The target is a DUF255 domain-containing protein from Aquificaceae, and the sequence used may represent a single domain. The binding site spans a stretch of β-strand, neighbouring loops and parts of the flanking helices. Nothing here has been tested in the laboratory: all structures and changes in binding are computed.

Target sequence: MGVVLGLLLVLSVVFSESRWYPNIEEGLRVAREEGKLVLFYFYEEGCSYCKYMEEVVFVDPHVSDLMERSFVVIPVDTEDPPPDLDKRFRVFGTPTFFIYDALKGKVIMEIVGMHESDIFLRLLKRACAKVEVRAC

The starting design is an 86-residue minibinder: DEDDEEERNEDIRENLLEILKNGSPGAKKQAMRIIQNVFKDEDFRKFLEKNKDDPELREFLREILKYAEEEDISEDIKEFIRELLA

This is the structural model for those sequences.
């Protein structure tokens, strides 16, 4: 195993861990290719509960590990939504999440509001238990 | 699909009830703001009417009323909840 190959593996993990896909088409493609669920993350600027999700919940080791292994994150700014957003994503406030099976084109679960790490982790696990997606 | 819409509304109710029972004061305040928007949705209102005898849904409605005075919840929403609980 050469140094170049080792660097590619490390960079791949880091980019996967840090990469969110604001372009919906690209996020859906990656989810299909990697056998993952999609986590649509609806947020807005100045949302303190969104900031809590980002700074506390998403970085919790157990949450982060599951999100990296089983989910592709597509962040959506509710104040500037992409024009190709599916009408089924009705959002009543931020943060809101939709867990989506890109192969079946089906919403698996909707998560409304801010949730602490242990609850959010349980919800992500429950969504993975509902599907036969490879990375779950 | 009707089953998918029902599951969505159950998720919404379950998520919000969890926050109202176990969330921080700030999280509860935000949940009440979201609830005002959710109660404007006709599909969610139909879901509430259809399931008004469900103990978990009734618990949700009671929790909303518990915080209704502190939060600026419209009188129309409060009256609708009281009618469902009657």
């Amino acid at each position: 195993m050469g140094v170049v190959l080792g660097l590619l593996l490390v960079l791949s993990v880091v980019f996967s861990e840090s990469r969110w896909y604001p372009n919906i088409e690209e996020g859906l493609r990656v989810a299909r290719e990697e056998g993952k669920l999609v986590l649509f993350y609806f947020y807005e600027e100045g949302c303190s509960y969104c900031k809590y999700m980002e700074e506390v919940v998403f970085v919790d080791p157990h949450v982060s590990d599951l999100m990296e292994r089983s989910f592709v994150v597509i962040p959506v700014d509710t104040e500037d939504p992409p024009p190709d957003l599916d009408k089924r994503f009705r959002v009543f406030g931020t943060p809101t999440f939709f867990i989506y099976d890109a192969l079946k084109g089906k919403v698996i679960m909707e998560i409304v509001g801010m949730h602490e790490s242990d609850i959010f982790l349980r919800l992500l696990k429950r969504a993975c238990a509902k599907v036969e997606v490879r990375a779950c | 699909d009707e089953d998918d819409e029902e599951e969505r509304n159950e998720d919404i109710r379950e998520n919000l009830l969890e926050i109202l029972k176990n969330g921080s004061p700030g999280a509860k305040k935000q949940a009440m703001r979201i609830i005002q928007n959710v109660f404007k949705d006709e599909d969610f209102r139909k879901f509430l009417e259809k399931n008004k005898d469900d103990p978990e849904l009734r618990e949700f409605l009671r929790e909303i009323l518990k915080y209704a005075e502190e939060e600026d919840i419209s009188e129309d929403i409060k009256e609708f909840i009281r009618e469902l609980l009657a």

Helix 1 of the binder lies along target residues E110 to H115, while helix 2 meets target Y49 and F92. Mutations always refer to the binder, and each design is made from, and compared with, the best design so far.

## Design 1: D11T

D11T reduces predicted binding. In helix 1, D11 rests against target E110 and hydrogen-bonds to its backbone. Threonine touches target M109 and E110 but lacks that bond, which probably explains the decline. A new salt bridge from binder E18 to target R122 does not compensate.

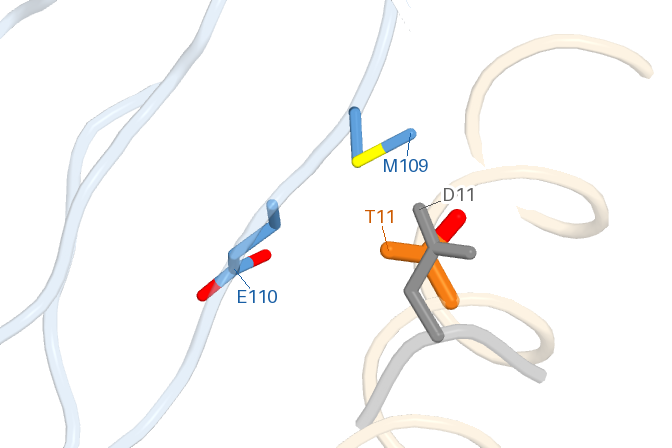
D11T beside target M109 and E110, with the old side chain in gray, the new one in orange and target residues in blue. Here and below, any dashes link polar atoms that lie close in one sampled model; the description keeps to bonds found in a majority of the models.

## Design 2: E14Y/I19L/V38N

With E14Y/I19L/V38N, computed binding goes down sharply. Originally, E14 pairs with target R126, I19 lies against target G113 and H115, and V38 in helix 2 contacts target F92. Removing a charge and placing a polar amide beside an aromatic ring could both be costly, but the variant cannot be placed reliably, so its contacts are unknown.

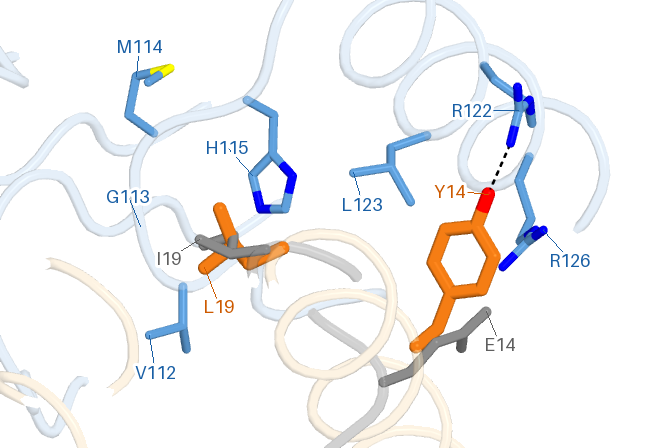
I19L and E14Y with target V112 to H115, R122, L123 and R126.

## Design 3: R8Q

R8Q is predicted to be tolerated. R8, in helix 1, forms a salt bridge with target E110 but sits near the like charge of target R90. Neutral glutamine instead hydrogen-bonds to R90, including its backbone. Giving up an attraction along with a repulsion may be an even trade, although contacts also shift elsewhere. The starting design remains the best so far.

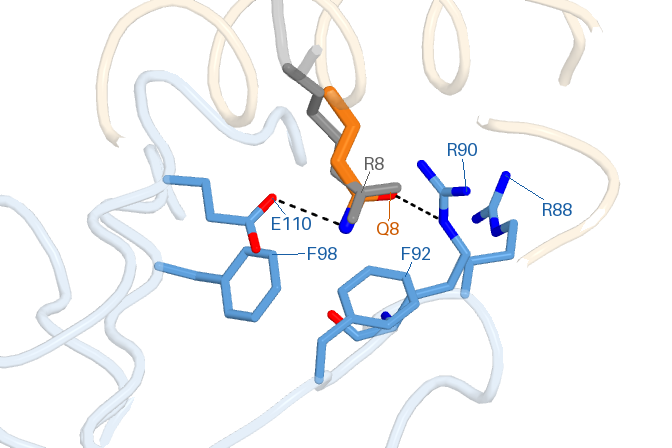
R8Q among target R88, R90, F92, F98 and E110.

## Design 4: D4F/E18K/G26Q

Predicted binding is reduced by D4F/E18K/G26Q. In helix 1, F4 gains contact with target R88 and V107, where aspartate only grazed target K106. K18 gives up the glutamate's contact with target I119 and brings a positive charge near target R126. In helix 2, Q26 touches target Y49 without the backbone hydrogen bond that glycine made. Repulsion and the missing bond may outweigh the added packing.

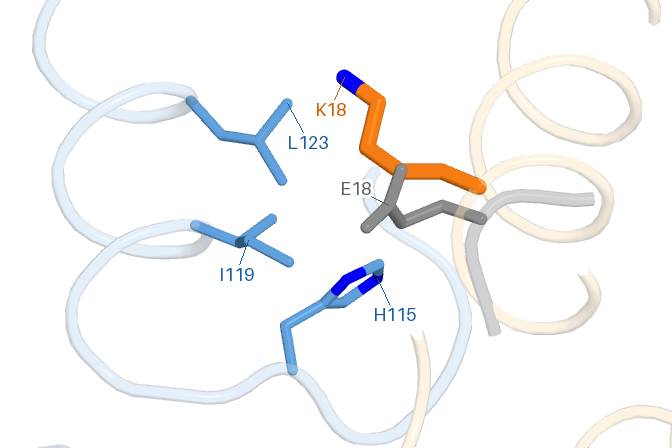
E18K near target H115, I119 and L123.

## Design 5: L16I/E18V/N37R

L16I/E18V/N37R is predicted to be strongly damaging. Branched I16 loses the leucine's contact with target V112, and the shorter V18 hardly reaches target I119. Binder N15 also stops resting on V112. R37, in helix 2, retains the asparagine's packing and backbone hydrogen bond at target F92, so the contacts point tentatively to a looser fit of helix 1.

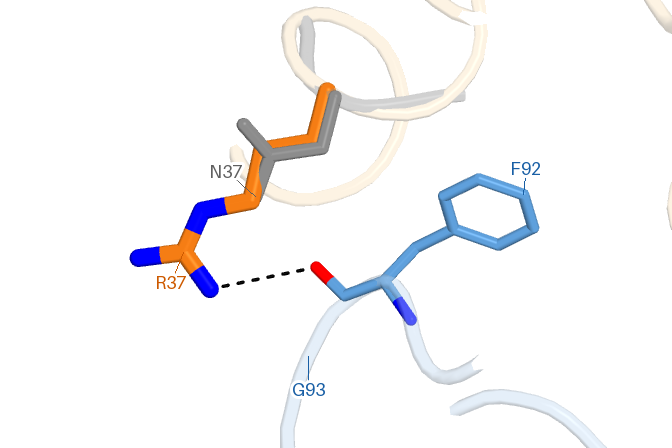
N37R beside target F92 and G93.

## Design 6: D11G/E14D/E18F

Computed binding falls steeply with D11G/E14D/E18F. G11 has no side chain to hold target E110, and D14, one methylene shorter than glutamate, loses the salt bridge to target R126. F18 still lies against target I119. The lost polar anchors are plausible causes, and glycine may also destabilize helix 1.

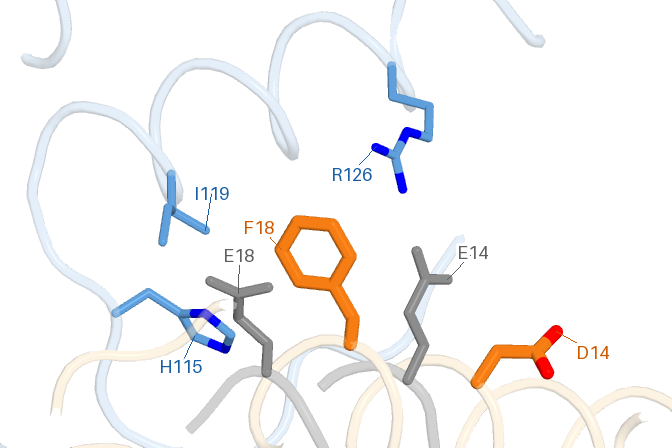
E18F and E14D with target H115, I119 and R126.

## Design 7: R8Q/I19M/R33Q

R8Q/I19M/R33Q improves predicted binding. Q8 again removes the positive charge near target R90, though here it only brushes the surrounding residues. M19 covers target G113 and H115 as isoleucine did, and Q33 in helix 2 lightly touches target Y49, where arginine had no lasting contact. Binder Q30 gains a hydrogen bond to the backbone of target M114, while binder G26 loses its bond to Y49.

That same exchange occurs with R8Q alone, without benefit, so the contacts do not readily explain the gain. Flexible methionine may fit better, but its effect is not isolated. All three mutations are carried forward.

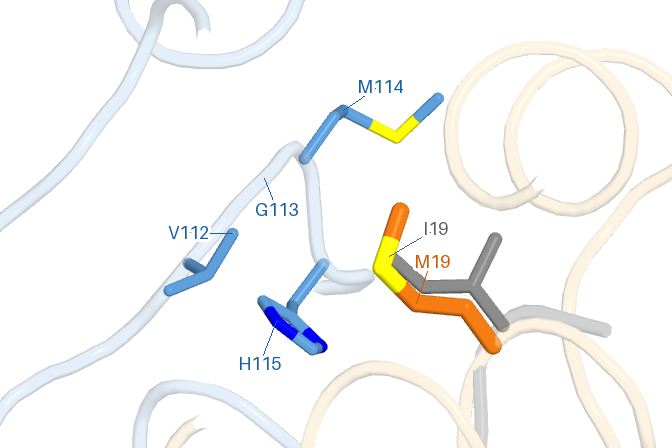
I19M against target V112, G113, M114 and H115.

## Design 8: Q8H/N37I/D41I

Q8H/N37I/D41I greatly reduces predicted binding. H8, like glutamine, makes only glancing contacts. I37 and I41 stay against target F92, but lose the hydrogen bond from N37 to its backbone and the salt bridge from loop residue D41 to target R90. Binder D43 now pairs with R90 instead. Nonpolar contact alone appears insufficient around this target loop.

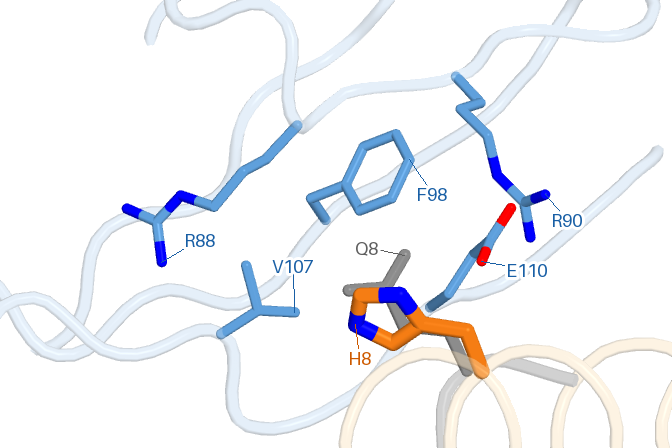
Q8H among target R88, R90, F98, V107 and E110.

## Design 9: I12P/M19P/V38L

For I12P/M19P/V38L, computed binding goes down markedly. The binder shifts, and P12 meets target V107 instead of F92, E110 and V112. P19 keeps only target H115, while L38 stays on F92. Hydrogen bonds from binder N9 to target R90 and from binder D11 to target E110 disappear. Proline cannot donate a backbone hydrogen bond, so these substitutions probably distort helix 1.

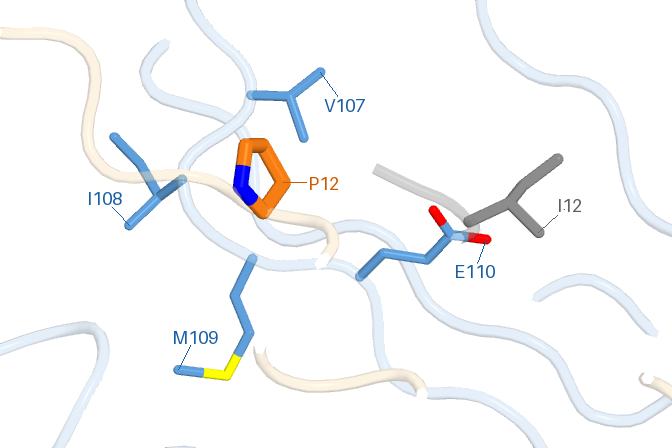
I12P near target V107 to E110, with the old binder laid onto the new pose.

## Design 10: D11M/Q33I/D41M

D11M/Q33I/D41M is predicted to be highly damaging. M11 touches target M109 and E110 but, like threonine and glycine before it, makes no bond to the E110 backbone. M41 keeps contact with target F92 and loses the salt bridge to target R90, which binder D43 again takes up. I33 loses a faint contact with target Y49, and binder N37 no longer rests on F92. The result suggests that hydrophobic side chains substitute poorly for one or both aspartates.

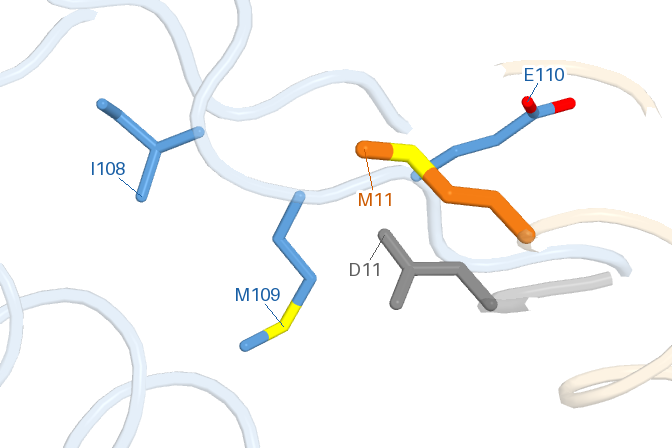
D11M beside target I108, M109 and E110.

## Design 11: N9Q/E18D/Q33E

Predicted binding is essentially unchanged by N9Q/E18D/Q33E. Q9, in helix 1, loses the asparagine's hydrogen bond to target R90, whereas E33 gains a hydrogen bond and closer contact with target Y49. D18 remains at the margin of target I119, much as glutamate was. Gains and losses may cancel, and the mutations are not retained.

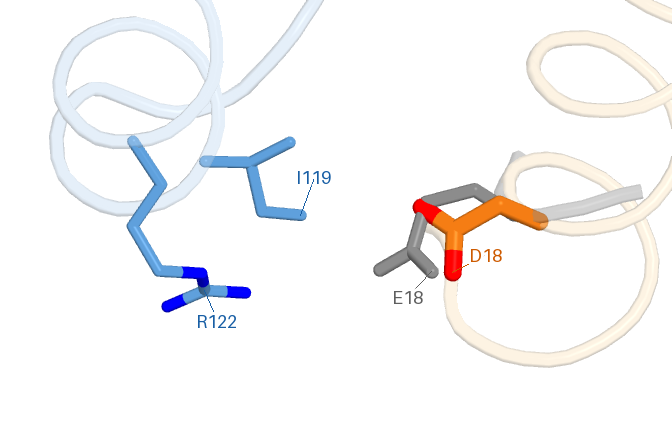
E18D near target I119 and R122.

## Design 12: I12T

I12T alone causes a large drop in computed binding. I12 sits between target F92, E110 and V112. Threonine is also β-branched, but smaller and polar, and it exchanges this packing for a hydrogen bond to E110. Together with the proline variant, this suggests that position 12 needs a helix-compatible hydrophobic side chain.

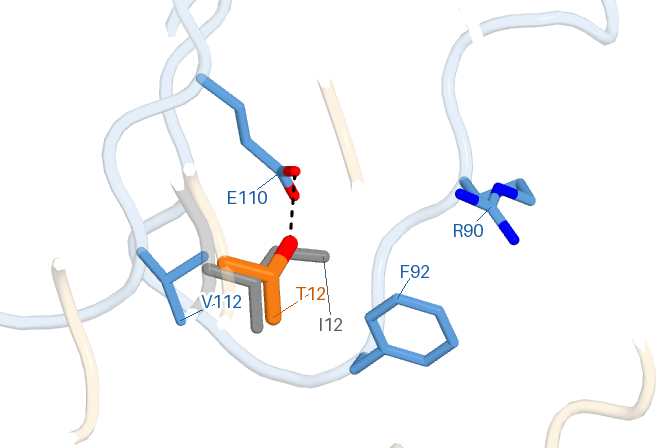
I12T among target R90, F92, E110 and V112.

## Design 13: N15S

N15S is predicted to be advantageous. In the middle of helix 1, N15 touches target I111 and hydrogen-bonds to the backbone of target V112. Serine preserves the bond and rests on V112 itself, while binder E18 gains contact with target H115. The smaller side chain may let the helix settle more snugly against the strand. N15S joins the best design so far.

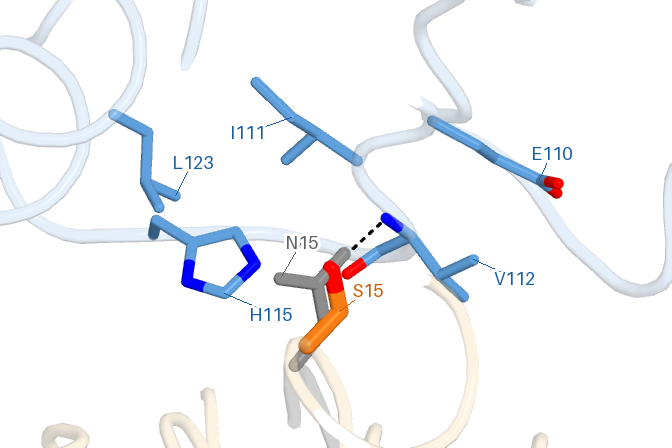
N15S with target E110, I111, V112, H115 and L123.

## Design 14: N9V/S15D/Q30I

N9V/S15D/Q30I sends computed binding far down. The replaced residues all make hydrogen bonds: N9 to target R90, S15 to the backbone of target V112, and Q30 to the backbones of target T94 and M114. Valine and isoleucine side chains cannot do so, and aspartate introduces a charge against the strand. These explanations remain tentative because no dependable binding arrangement is found.

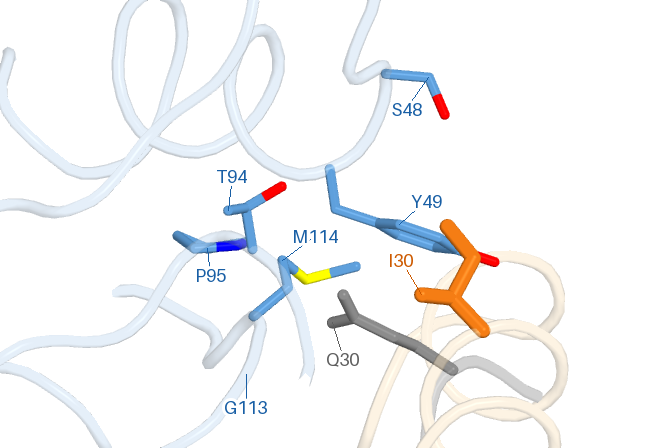
Q30I near target Y49, T94, P95 and M114, with the variant laid onto the earlier design's pose.

## Design 15: E5Y/E7R/K29M

E5Y/E7R/K29M leaves predicted binding about the same. Y5, early in helix 1, lies against target R90, which glutamate only skimmed, and binder Q8 gains a hydrogen bond to R90. Positions 7 and 29 remain in marginal contact with target K106 and Y49, respectively. These peripheral sites seem to accept varied chemistry, and the mutations are left behind.

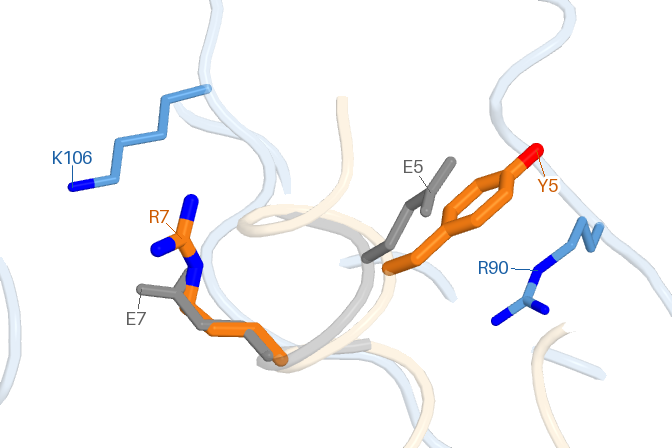
E5Y and E7R beside target R90 and K106.

## Design 16: S15K/E18Q/A27I

Predicted binding is severely reduced with S15K/E18Q/A27I. Previously, S15 bonds to the backbone of target V112, E18 contacts target H115 and I119, and A27 in helix 2 just reaches target M114. Lysine and isoleucine may be too bulky for their positions, but the variant's placement is too uncertain to confirm crowding.

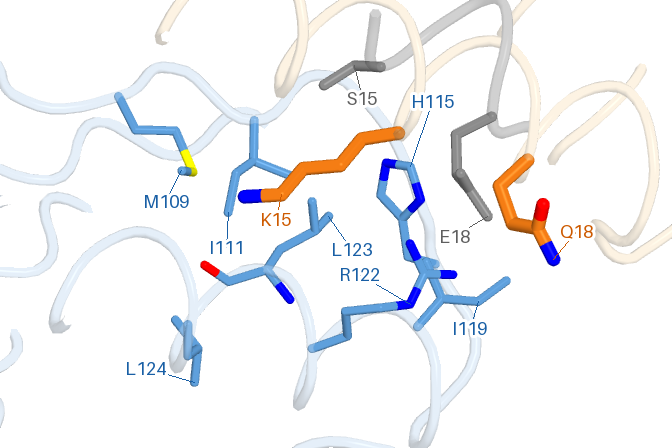
E18Q and S15K near target I111, H115, I119 and R122, with the variant laid onto the earlier design's pose.

## Design 17: V38A

V38A is tolerated, with little change in computed binding. Alanine still touches target F92, and binder Q8 gains contact with target V107. Position 38 therefore seems not to need the full bulk of valine. With no clear gain, V38 is kept.

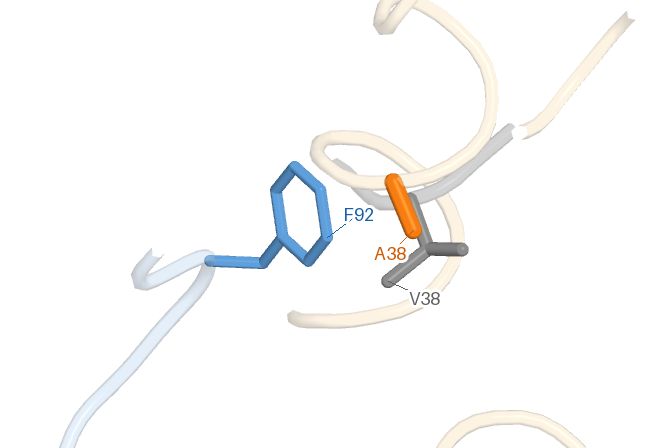
V38A beside target F92.

## Final design and requirements of the site

Design 13 is the best overall, carrying R8Q/N15S/I19M/R33Q. Its predicted binding is greatly improved over the start, and its interface is modelled with confidence.

Final sequence: DEDDEEEQNEDIRESLLEMLKNGSPGAKKQAMQIIQNVFKDEDFRKFLEKNKDDPELREFLREILKYAEEEDISEDIKEFIRELLA

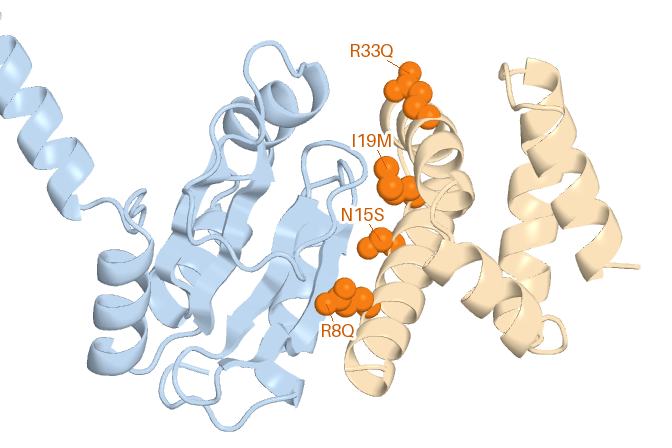
The final complex, with the target in pale blue, the binder in pale orange and side chains that differ from the start as orange spheres.

The predictions favor an intact helix 1 held against the target strand by hydrophobic packing and hydrogen bonds to the backbone. Single mutations give the clearest evidence: the binder does best with isoleucine at 12 against target F92 and V112, aspartate at 11 for the E110 backbone, and a small, neutral serine at 15 for the V112 backbone. Binder I34 and a small nonpolar residue at 38 also cover F92.

Combined mutations give weaker support for the other positions. The predictions favor polar Q30 and N37 to meet target loop backbones, acidic E14 and D41 to pair with target R126 and R90, and M19 over target G113 and H115, in a design with glutamine at 8 and 33. Peripheral positions 5, 7 and 29 appear permissive. The changes to avoid are proline in helix 1, a polar residue at 12, charge or bulk at 15, a positive charge at 18 near target R126, and nonpolar replacements for the side chains that bond to the target backbone.